# Reading a minibinder's interface with a cysteine dioxygenase family protein

The starting design is a helical minibinder of 84 residues, and the prediction cannot place it on its target with any confidence. That target is a cysteine dioxygenase type I superfamily protein from Cyanophyceae, or possibly one domain of it.

Target sequence: MENWLVTDNGTCTNFGNIETEHPKRTYRMYRFLTEMEDILEREPDDAKRVQAIIPLVRKLLISSYWLQMEYKEPSEKTGWAVNFLYREHEYPLTVQMVTWAPGTKSTIHNHATWGIVAMVGGQEKNTFWKQDDSNAKAISKVGEQVLYPGDIIGFTGNAVHQVAPLGEEPTVSFNLYGITDRSRRYKYDEQTLEASKF

Starting design: MYDKEDIIEVILEAAKKDMDLNAFKNKLADKFGLDNIDESDSKVLILEEIYDIAKDIKDNGEDEISEEDLDEVINLLLQYLYPI

Co-folded model of the target and the binder:
């Protein structure tokens, strides 16, 4: 059960095993969201923020284990699907269950906000890219990491990646995203690396 | 701002008028203030899934949208708008 951090430069580093508290009472979504709001308010640095969030995500998924089953099968048209577990008008994050069908892959993209991906099922290959320091529309490949069920990865606000399921099983993940700055969100052509608005 | 009644209205109009897919996408964009639709973006396929729901309502001879279908349409619109 690995914890990964991907920063804006595309570097993916393991930050060790964080001992997860075993709650005496069921740790439910409302308590999780309350603690999330506190972290988001107190910790403006994305790297520190996601590192503080990851233990809470692990606690939530272990205690409220039924959330791991609240996903939709991938769409036959898109190859993926999202089920929103929580969102609200101007709320500082969304909580999602995401699936990708075998043989599909995402665009190369950023979220223009911090993010968390906790693997529930399947194996997900991530490739990481770095935006040029002076031109967010220019990227170069930095590395890759395969995520297994129980792994959690956090992304800082300008991290760029592409995901794809490995093997014949779909991927299932629990995802958190902050508020997207659409003016800074891009997708990149896989062959030419040409940027366009996401 | 999305009102459930606005969603129901668009879906039932598309079903009743036998609206083609392109007209439907434009109606959604106008009704919900969507940005210019990028036909090269795979997110466009989400709009096609919504269209398929309207087409099924027509094909089954229904004149109302079920709560299950309405929830699915709302979820699909959110997938179009939010990061994944």
């Amino acid at each position: 059960m690995e914890n990964w951090l991907v920063t804006d430069n595309g570097t993916c580093t393991n930050f060790g095993n964080i001992e997860t508290e075993h709650p005496k009472r069921t740790y439910r979504m409302y308590r999780f969201l309350t603690e999330m709001e506190d972290i988001l308010e107190r910790e403006p640095d994305d790297a520190k923020r996601v590192q503080a969030i990851i233990p809470l995500v692990r606690k939530l998924l272990i205690s409220s284990y039924w959330l791991q089953m609240e996903y939709k099968e991938p769409s036959e048209k898109t190859g993926w699907a999202v089920n929103f577990l929580y969102r609200e008008h101007e709320y500082p994050l969304t909580v999602q269950m995401v699936t990708w069908a075998p043989g599909t892959k995402s665009t190369i993209h950023n979220h223009a906000t911090w993010g968390i991906v906790a693997m529930v099922g399947g194996q997900e290959k991530n490739t990481f890219w770095k935006q040029d320091d002076s031109n967010a529309k220019a990227i170069s490949k930095v590395g890759e990491q395969v995520l297994y069920p129980g792994d959690i990865i956090g992304f800082t606000g300008n991290a760029v990646h592409q995901v794809a399921p490995l093997g014949e099983e779909p991927t299932v993940s629990f995802n958190l995203y902050g508020i997207t700055d659409r003016s800074r969100r891009y997708k990149y052509d896989e062959q030419t690396l040409e940027a366009s608005k996401f | 701002m999305y009102d459930k009644e606005d969603i129901i209205e668009v879906i039932l109009e598309a079903a009743k008028k036998d609206m083609d897919l392109n007209a439907f996408k434009n109606k959604l964009a106008d009704k919900f203030g969507l940005d210019n639709i990028d036909e090269s973006d795979s997110k466009v396929l989400i709009l096609e899934e919504i269209y398929d729901i309207a087409k099924d309502i027509k094909d089954n001879g229904e004149d109302e949208i079920s709560e299950e279908d309405l929830d699915e349409v709302i979820n699909l619109l959110l997938q179009y708008l939010y990061p994944i």

All structures and binding outcomes here are computed, and none is measured. Each round mutates the running best, which at first is the starting design. Mutated residues always belong to the binder.

## Helix 3 and the loop before it

Problem, round 1. Assess whether Glu48 to Gln, in helix 3, damages predicted binding to the target.

Solution. It does; predicted binding suffers. The mutation removes a negative charge, but neither version has a reliable pose, so contacts cannot explain the drop.

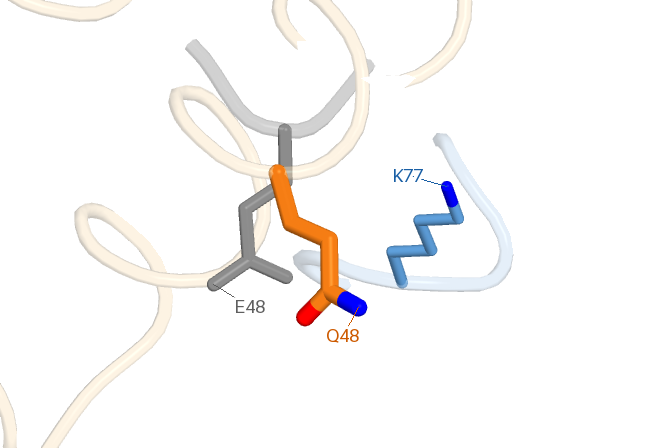
Glu48 to Gln near target Lys77, with the old side chain gray, the new one orange and target residues blue. Only one of the repeated predictions is pictured each time, with dashes for its possible hydrogen bonds; the text goes by what most predictions agree on, which may be fewer bonds.

Problem, round 2. Does Ser42 to Pro, at the start of helix 3, weaken or strengthen predicted binding?

Solution. It strengthens it greatly, and this becomes the running best. The binder now has a defined pose, with Pro42 resting on target Trp80. Proline suits the first turn of a helix, so it may steady the backbone while offering the tryptophan a nonpolar ring.

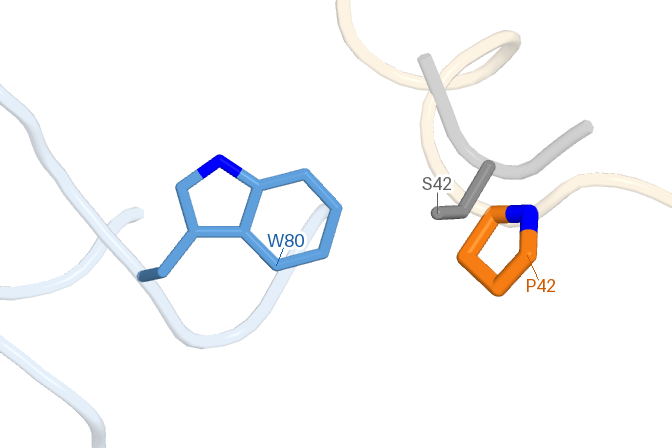
Ser42 to Pro, shown with target Trp80.

Problem, round 3. Where does the Asp38 to Val variant, altered in the loop before helix 3, land relative to the running best?

Solution. Below it in predicted binding. Asp38 forms a salt bridge with target Lys187, whereas valine finds no lasting partner. Binder Asp41, Ile46 and Glu48 also lose hold of target Lys187, Trp80 and Lys77, respectively, suggesting that the charge pair helps seat this whole stretch.

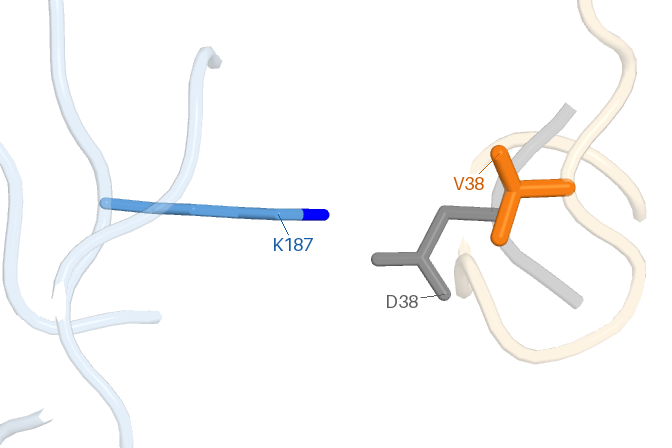
Asp38 to Val, shown with target Lys187.

## The two ends of the chain

Problem, round 4. True or false: Pro83 to Ile, in the C-terminal tail, would outperform the running best in predicted binding.

Solution. False, it would underperform. Isoleucine keeps the backbone hydrogen bond to target Arg185 but leans on target Phe84 instead of Phe198. Binder Lys43 gains contact with target Trp80, and binder Tyr82 a backbone bond to Arg185. Perhaps proline's rigidity is worth more than these additions.

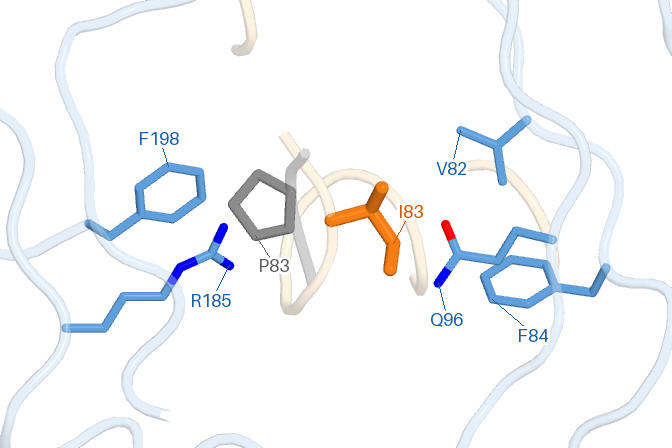
Pro83 to Ile, shown with target Val82, Phe84, Gln96, Arg185 and Phe198.

Problem, round 5. Assess whether Leu81 to Glu, at the end of helix 4, damages predicted binding.

Solution. It doesn't; predicted binding is stable, and the running best stays. Leucine has no consistent partner here, while glutamate forms a salt bridge with target Arg182. The gain may be cancelled elsewhere: binder Asp38 and Glu48 lose their bridges to target Lys187 and Lys77, and binder Asn75 leaves target Phe84.

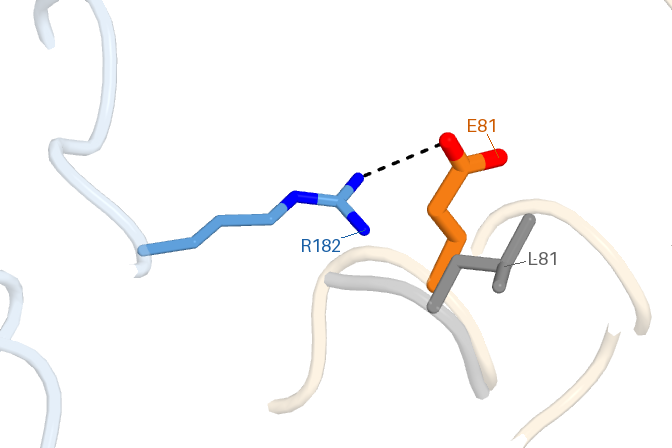
Leu81 to Glu, shown with target Arg182.

Problem, round 6. Does Tyr2 to Gln, in the N-terminal loop, weaken or strengthen predicted binding?

Solution. It weakens it sharply. Tyr2 makes no persistent contact with the target, yet the glutamine variant cannot be placed reliably. The contacts do not explain this, though the ring might support the binder's own fold.

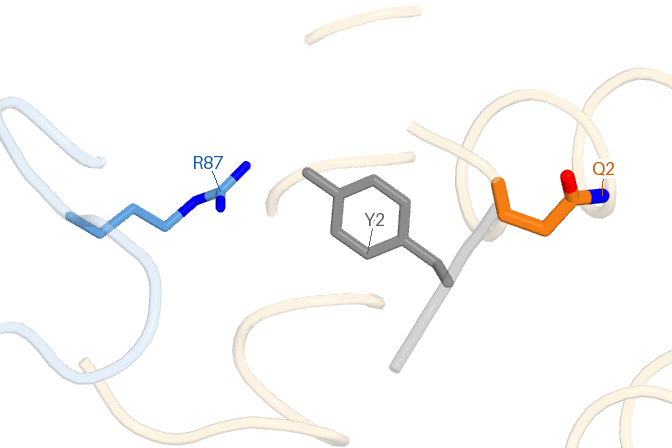
Tyr2 to Gln, laid onto the earlier design's pose and shown with target Arg87.

Problem, round 7. Where does the Pro83 to Val variant land relative to the running best?

Solution. Below it in predicted binding. Valine nestles against target Val82, Phe84 and Gln96, giving up proline's contact with Phe198 and its backbone bond to Arg185. Binder Lys43 and Tyr82 gain the same contacts as in round 4. Both branched replacements fall short, which suggests that the tail benefits from proline's constrained backbone.

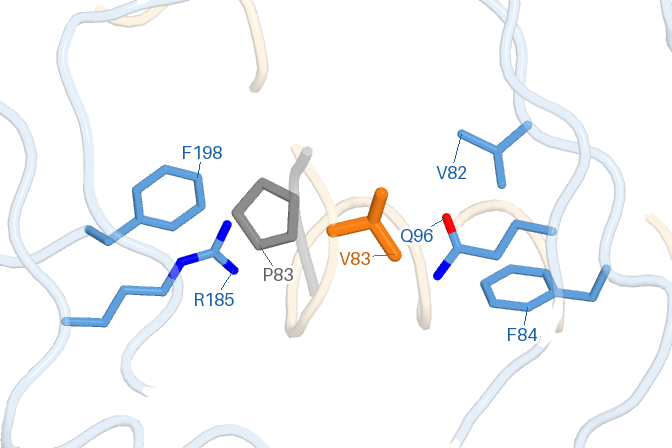
Pro83 to Val, shown with target Val82, Phe84, Gln96, Arg185 and Phe198.

## Helix 4 and the acidic face of helix 3

Problem, round 8. True or false: Leu78 to Met with Tyr80 to Phe, both in helix 4, would outperform the running best in predicted binding.

Solution. True, it would outperform it, and both mutations are carried forward. Met78 lies against target Phe84 and Arg87, as leucine does. Binder Phe80 makes a backbone hydrogen bond to target Arg182, where tyrosine has no regular partner.

The wider interface shifts too. Binder Pro42 reaches target Thr107, binder Asp71 pairs with target Arg87, and binder Asn75 trades packing against target Phe84 for a bond to its backbone. Binder Leu45 loses its contact with target Lys77, and Glu48 its salt bridge there. Neither mutation can be credited alone.

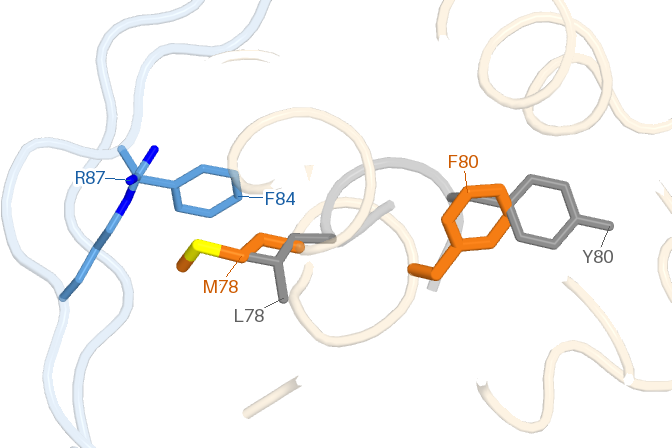
Leu78 to Met and Tyr80 to Phe, shown with target Phe84 and Arg87.

Problem, round 9. Assess whether Glu49 to Gln in helix 3, with Asn75 to Val in helix 4, damages predicted binding.

Solution. It does; predicted binding suffers severely, and the pose becomes uncertain. In the running best, Glu49 hydrogen-bonds to target Ser75, while Asn75 bonds to target Arg87 and the backbone of target Val82 and Phe84. Valine's side chain cannot make such bonds, a plausible cause, but the lost charge at position 49 may also matter.

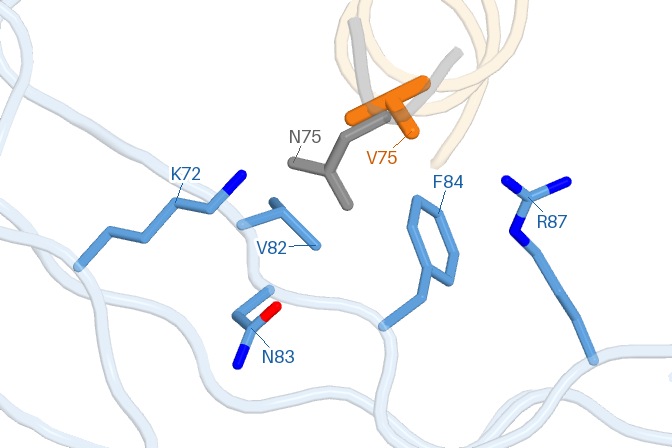
Asn75 to Val, shown with target Lys72, Val82, Asn83, Phe84 and Arg87.

Problem, round 10. Does Ile74 to Glu, in helix 4, weaken or strengthen predicted binding?

Solution. It strengthens it greatly, giving a new running best. Isoleucine only grazes target Arg87, and glutamate holds no lasting contact, so the benefit appears indirect. Binder Lys43 gains a hydrogen bond to the backbone of target Phe198, binder Leu45 returns to target Lys77, and binder Tyr82 settles against target Arg87, which loses its bridge to binder Asp71. A polar side chain at this edge may allow better seating.

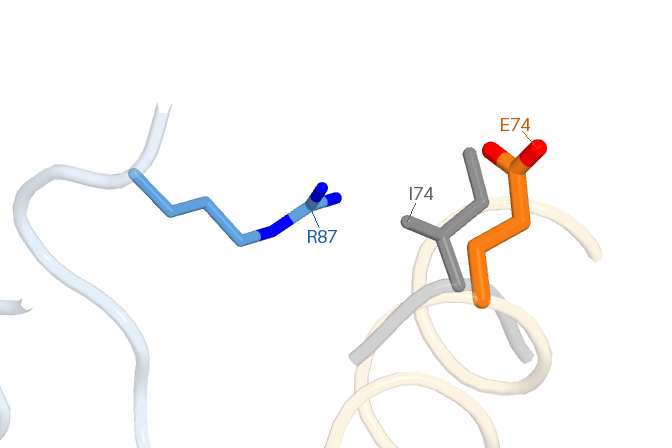
Ile74 to Glu, shown with target Arg87.

Problem, round 11. Where does the Met78 to Phe variant land relative to the running best?

Solution. On par in predicted binding, so Met78 stays. Both side chains lie against target Phe84 and Arg87. This spot seems to accept either a flexible or an aromatic hydrophobic group.

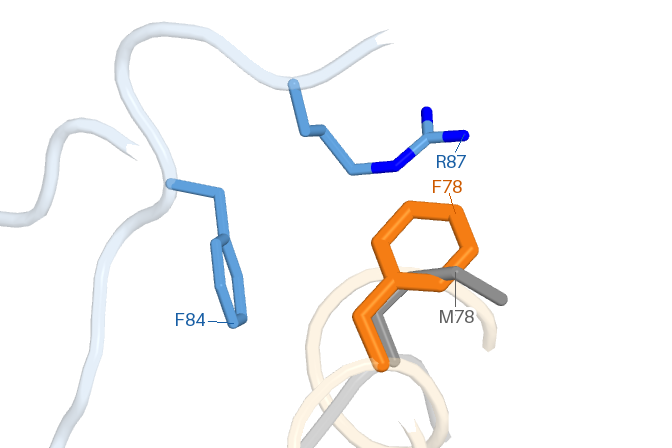
Met78 to Phe, shown with target Phe84 and Arg87.

Problem, round 12. True or false: Glu48 to Tyr would outperform the running best in predicted binding.

Solution. False, it would underperform by a wide margin. Glutamate rests against target Lys77, which tyrosine merely brushes. New packing by binder Glu49 against that lysine and binder Lys43 against target Phe198 does not compensate. Together with round 1, this hints that a negative charge helps here even without a steady salt bridge.

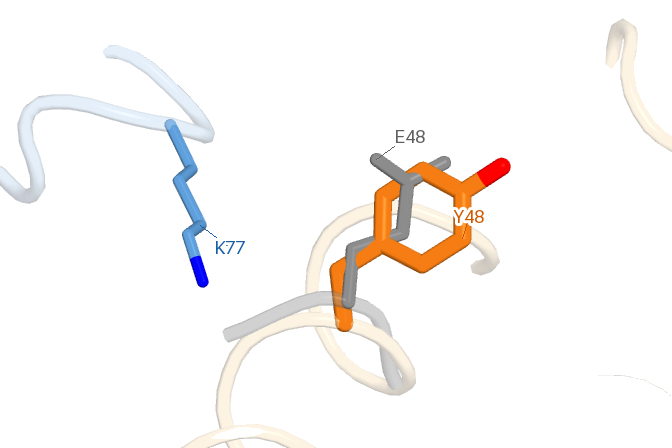
Glu48 to Tyr, shown with target Lys77.

## The tail and the helices that position it

Problem, round 13. Assess whether Glu72 to Asp in helix 4, with Ile84 to Val at the C-terminus, damages predicted binding.

Solution. It does; predicted binding suffers badly. Each side chain shortens by a carbon. Asp72 retains the salt bridge to target Lys72. Val84 still touches target Val82 but lacks isoleucine's backbone hydrogen bond to target His111. That bond may matter, although the effects of the mutations cannot be separated.

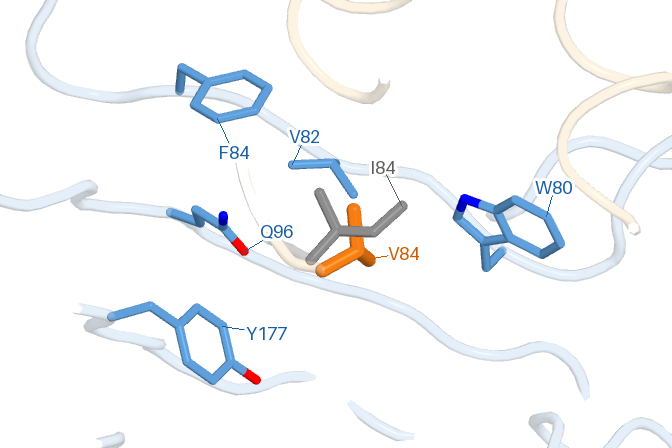
Ile84 to Val, shown with target Trp80, Val82, Phe84, Gln96 and Tyr177.

Problem, round 14. Does Leu81 to Phe weaken or strengthen predicted binding?

Solution. It weakens it. In the current running best, Leu81 makes a backbone hydrogen bond to target Arg182, whereas phenylalanine scarcely reaches that residue. The bulky ring may displace the backbone. Glutamate, tolerated here in round 5, does engage the arginine.

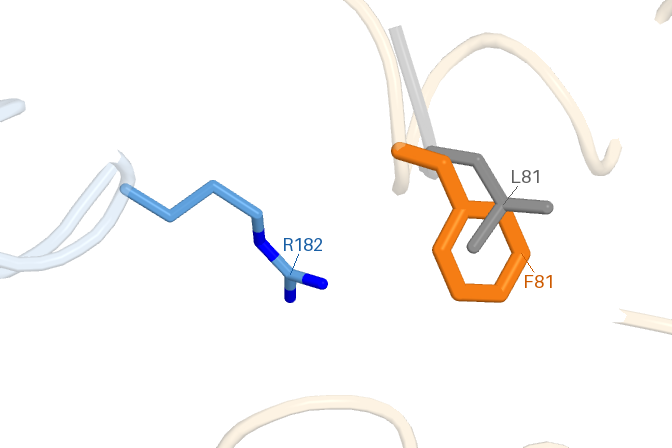
Leu81 to Phe, shown with target Arg182.

Problem, round 15. Where does the Ile84 to Arg variant land relative to the running best?

Solution. Below it in predicted binding. Arginine keeps contact with target Val82 and extends to Trp80 and Trp100, while its backbone bond switches from target His111 to Tyr177. Binder Glu49 gains contact with target Lys77 as binder Leu45 loses it, and binder Tyr82 leaves target Arg87. A long, charged side chain probably fits these largely nonpolar surroundings only by shifting the tail.

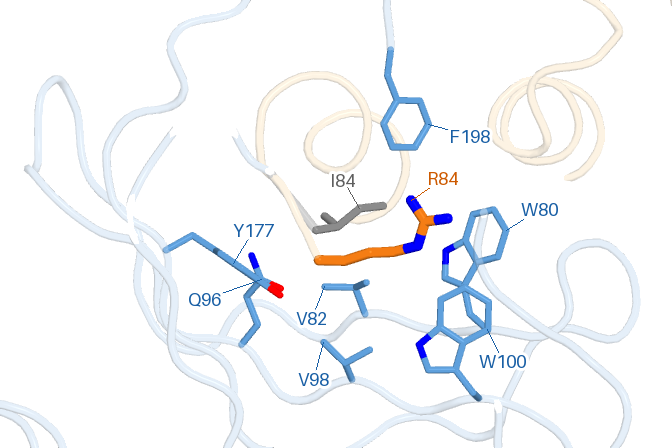
Ile84 to Arg, shown with target Trp80, Val82, Gln96, Val98, Trp100, Tyr177 and Phe198.

Problem, round 16. True or false: Asp52 to Gln in helix 3, with Gln79 to Ile in helix 4, would outperform the running best in predicted binding.

Solution. False, it would fall far short, with no dependable pose. Asp52 forms a salt bridge with target Lys77. Gln79 hydrogen-bonds to target Trp80 and lies against target Val82 and Phe84. The mutations remove both the charge and the amide behind these polar links, and either loss could be responsible.

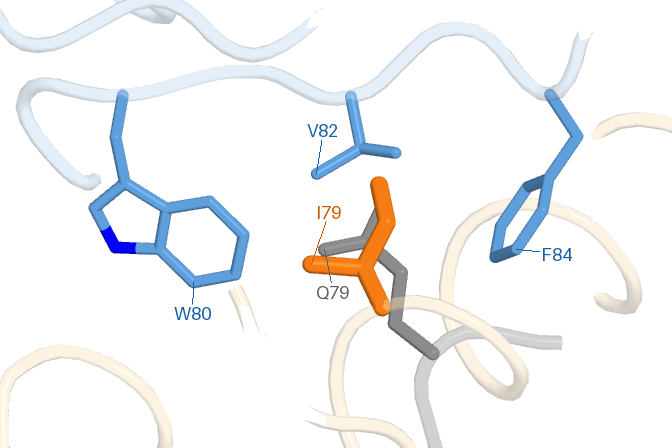
Gln79 to Ile, shown with target Trp80, Val82 and Phe84.

Problem, round 17. Assess whether Tyr82 to Phe, in the tail, damages predicted binding.

Solution. It does; predicted binding suffers greatly. Both rings sit against target Phe84, Arg87 and Thr94, so the contacts leave the drop unexplained. Tyrosine's hydroxyl, the only chemical difference, may suit the partly polar surroundings.

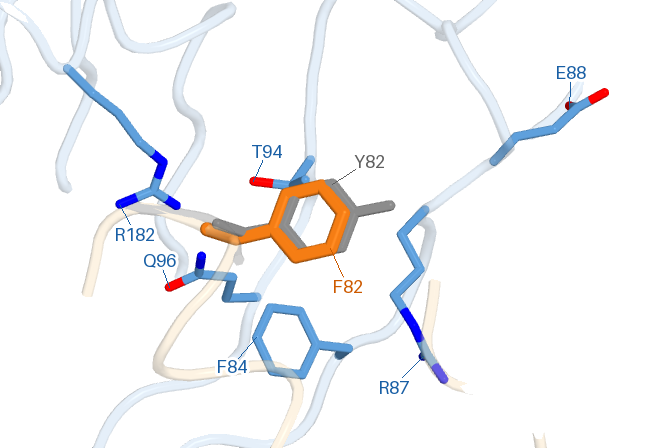
Tyr82 to Phe, shown with target Phe84, Arg87, Glu88, Thr94, Gln96 and Arg182.

Problem, round 18. Does Asn75 to Asp, with Ile84 to Lys, weaken or strengthen predicted binding?

Solution. It weakens it sharply, and the binder can no longer be placed with confidence. Asn75 bonds to the backbone of target Val82 and Phe84, and aspartate lacks its hydrogen bond donor. Lysine brings a charge to where Ile84 meets target Val82 and bonds through its backbone to target His111. Either change could be disruptive.

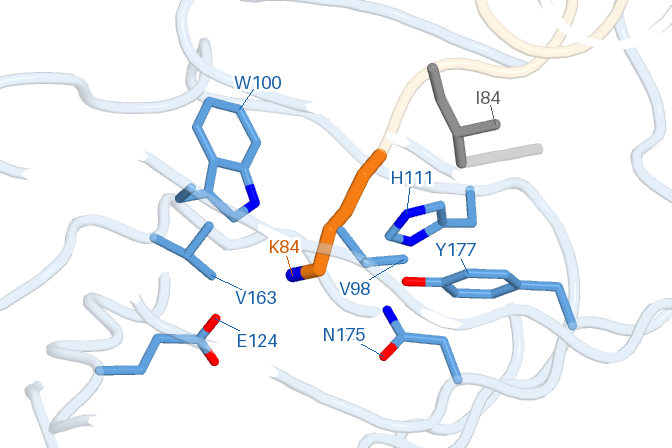
Ile84 to Lys, shown with target Val98, Trp100, His111, Glu124, Val163, Asn175 and Tyr177.

## The whole interface

The overall best is the round 10 design, which carries Ser42 to Pro, Ile74 to Glu, Leu78 to Met and Tyr80 to Phe. Its interface is modelled with confidence, and its predicted binding far exceeds that of the start.

Final design: MYDKEDIIEVILEAAKKDMDLNAFKNKLADKFGLDNIDESDPKVLILEEIYDIAKDIKDNGEDEISEEDLDEVENLLMQFLYPI

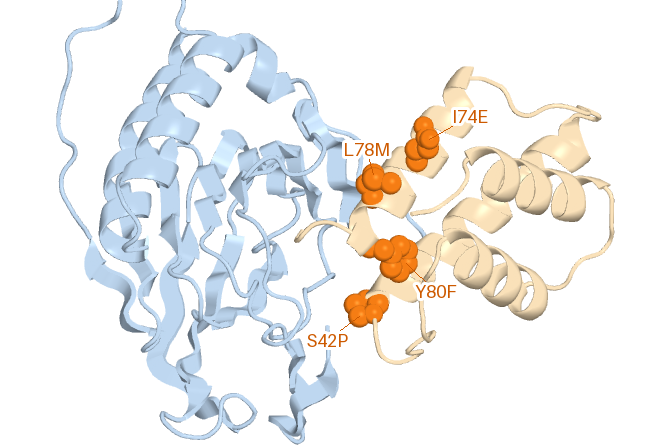
The whole final complex, with the target pale blue, the binder pale orange and side chains that differ from the start as orange spheres.

Along helix 3 and its preceding loop, the predictions favor proline at position 42, which joins binder Ile46 against target Trp80. They also favor acids facing the target's lysines: Asp38 at Lys187, and Glu48 and probably Asp52 at Lys77.

On helix 4, they favor a hydrophobic side chain at position 78, against target Phe84 and Arg87, and glutamate over isoleucine at position 74. Binder Asn75 and Gln79 supply amides that bond to the target strand running from Trp80 to Phe84, though each is tested only alongside another mutation. The backbone at binder positions 80 and 81 holds target Arg182.

In the tail, the predictions favor Tyr82 with its hydroxyl, a rigid Pro83 and a nonpolar Ile84. In the final model, that proline sits against target His111, Tyr177 and Thr180 and bonds through its backbone to target Gln96.

They disfavor neutralizing the acids at positions 38 and 48, phenylalanine at 81 or 82, branched side chains at 83, a positive charge at 84, and swapping Tyr2 for glutamine. Above all, they favor keeping the whole interface seated, since a mutation that adds local contacts can still lower predicted binding.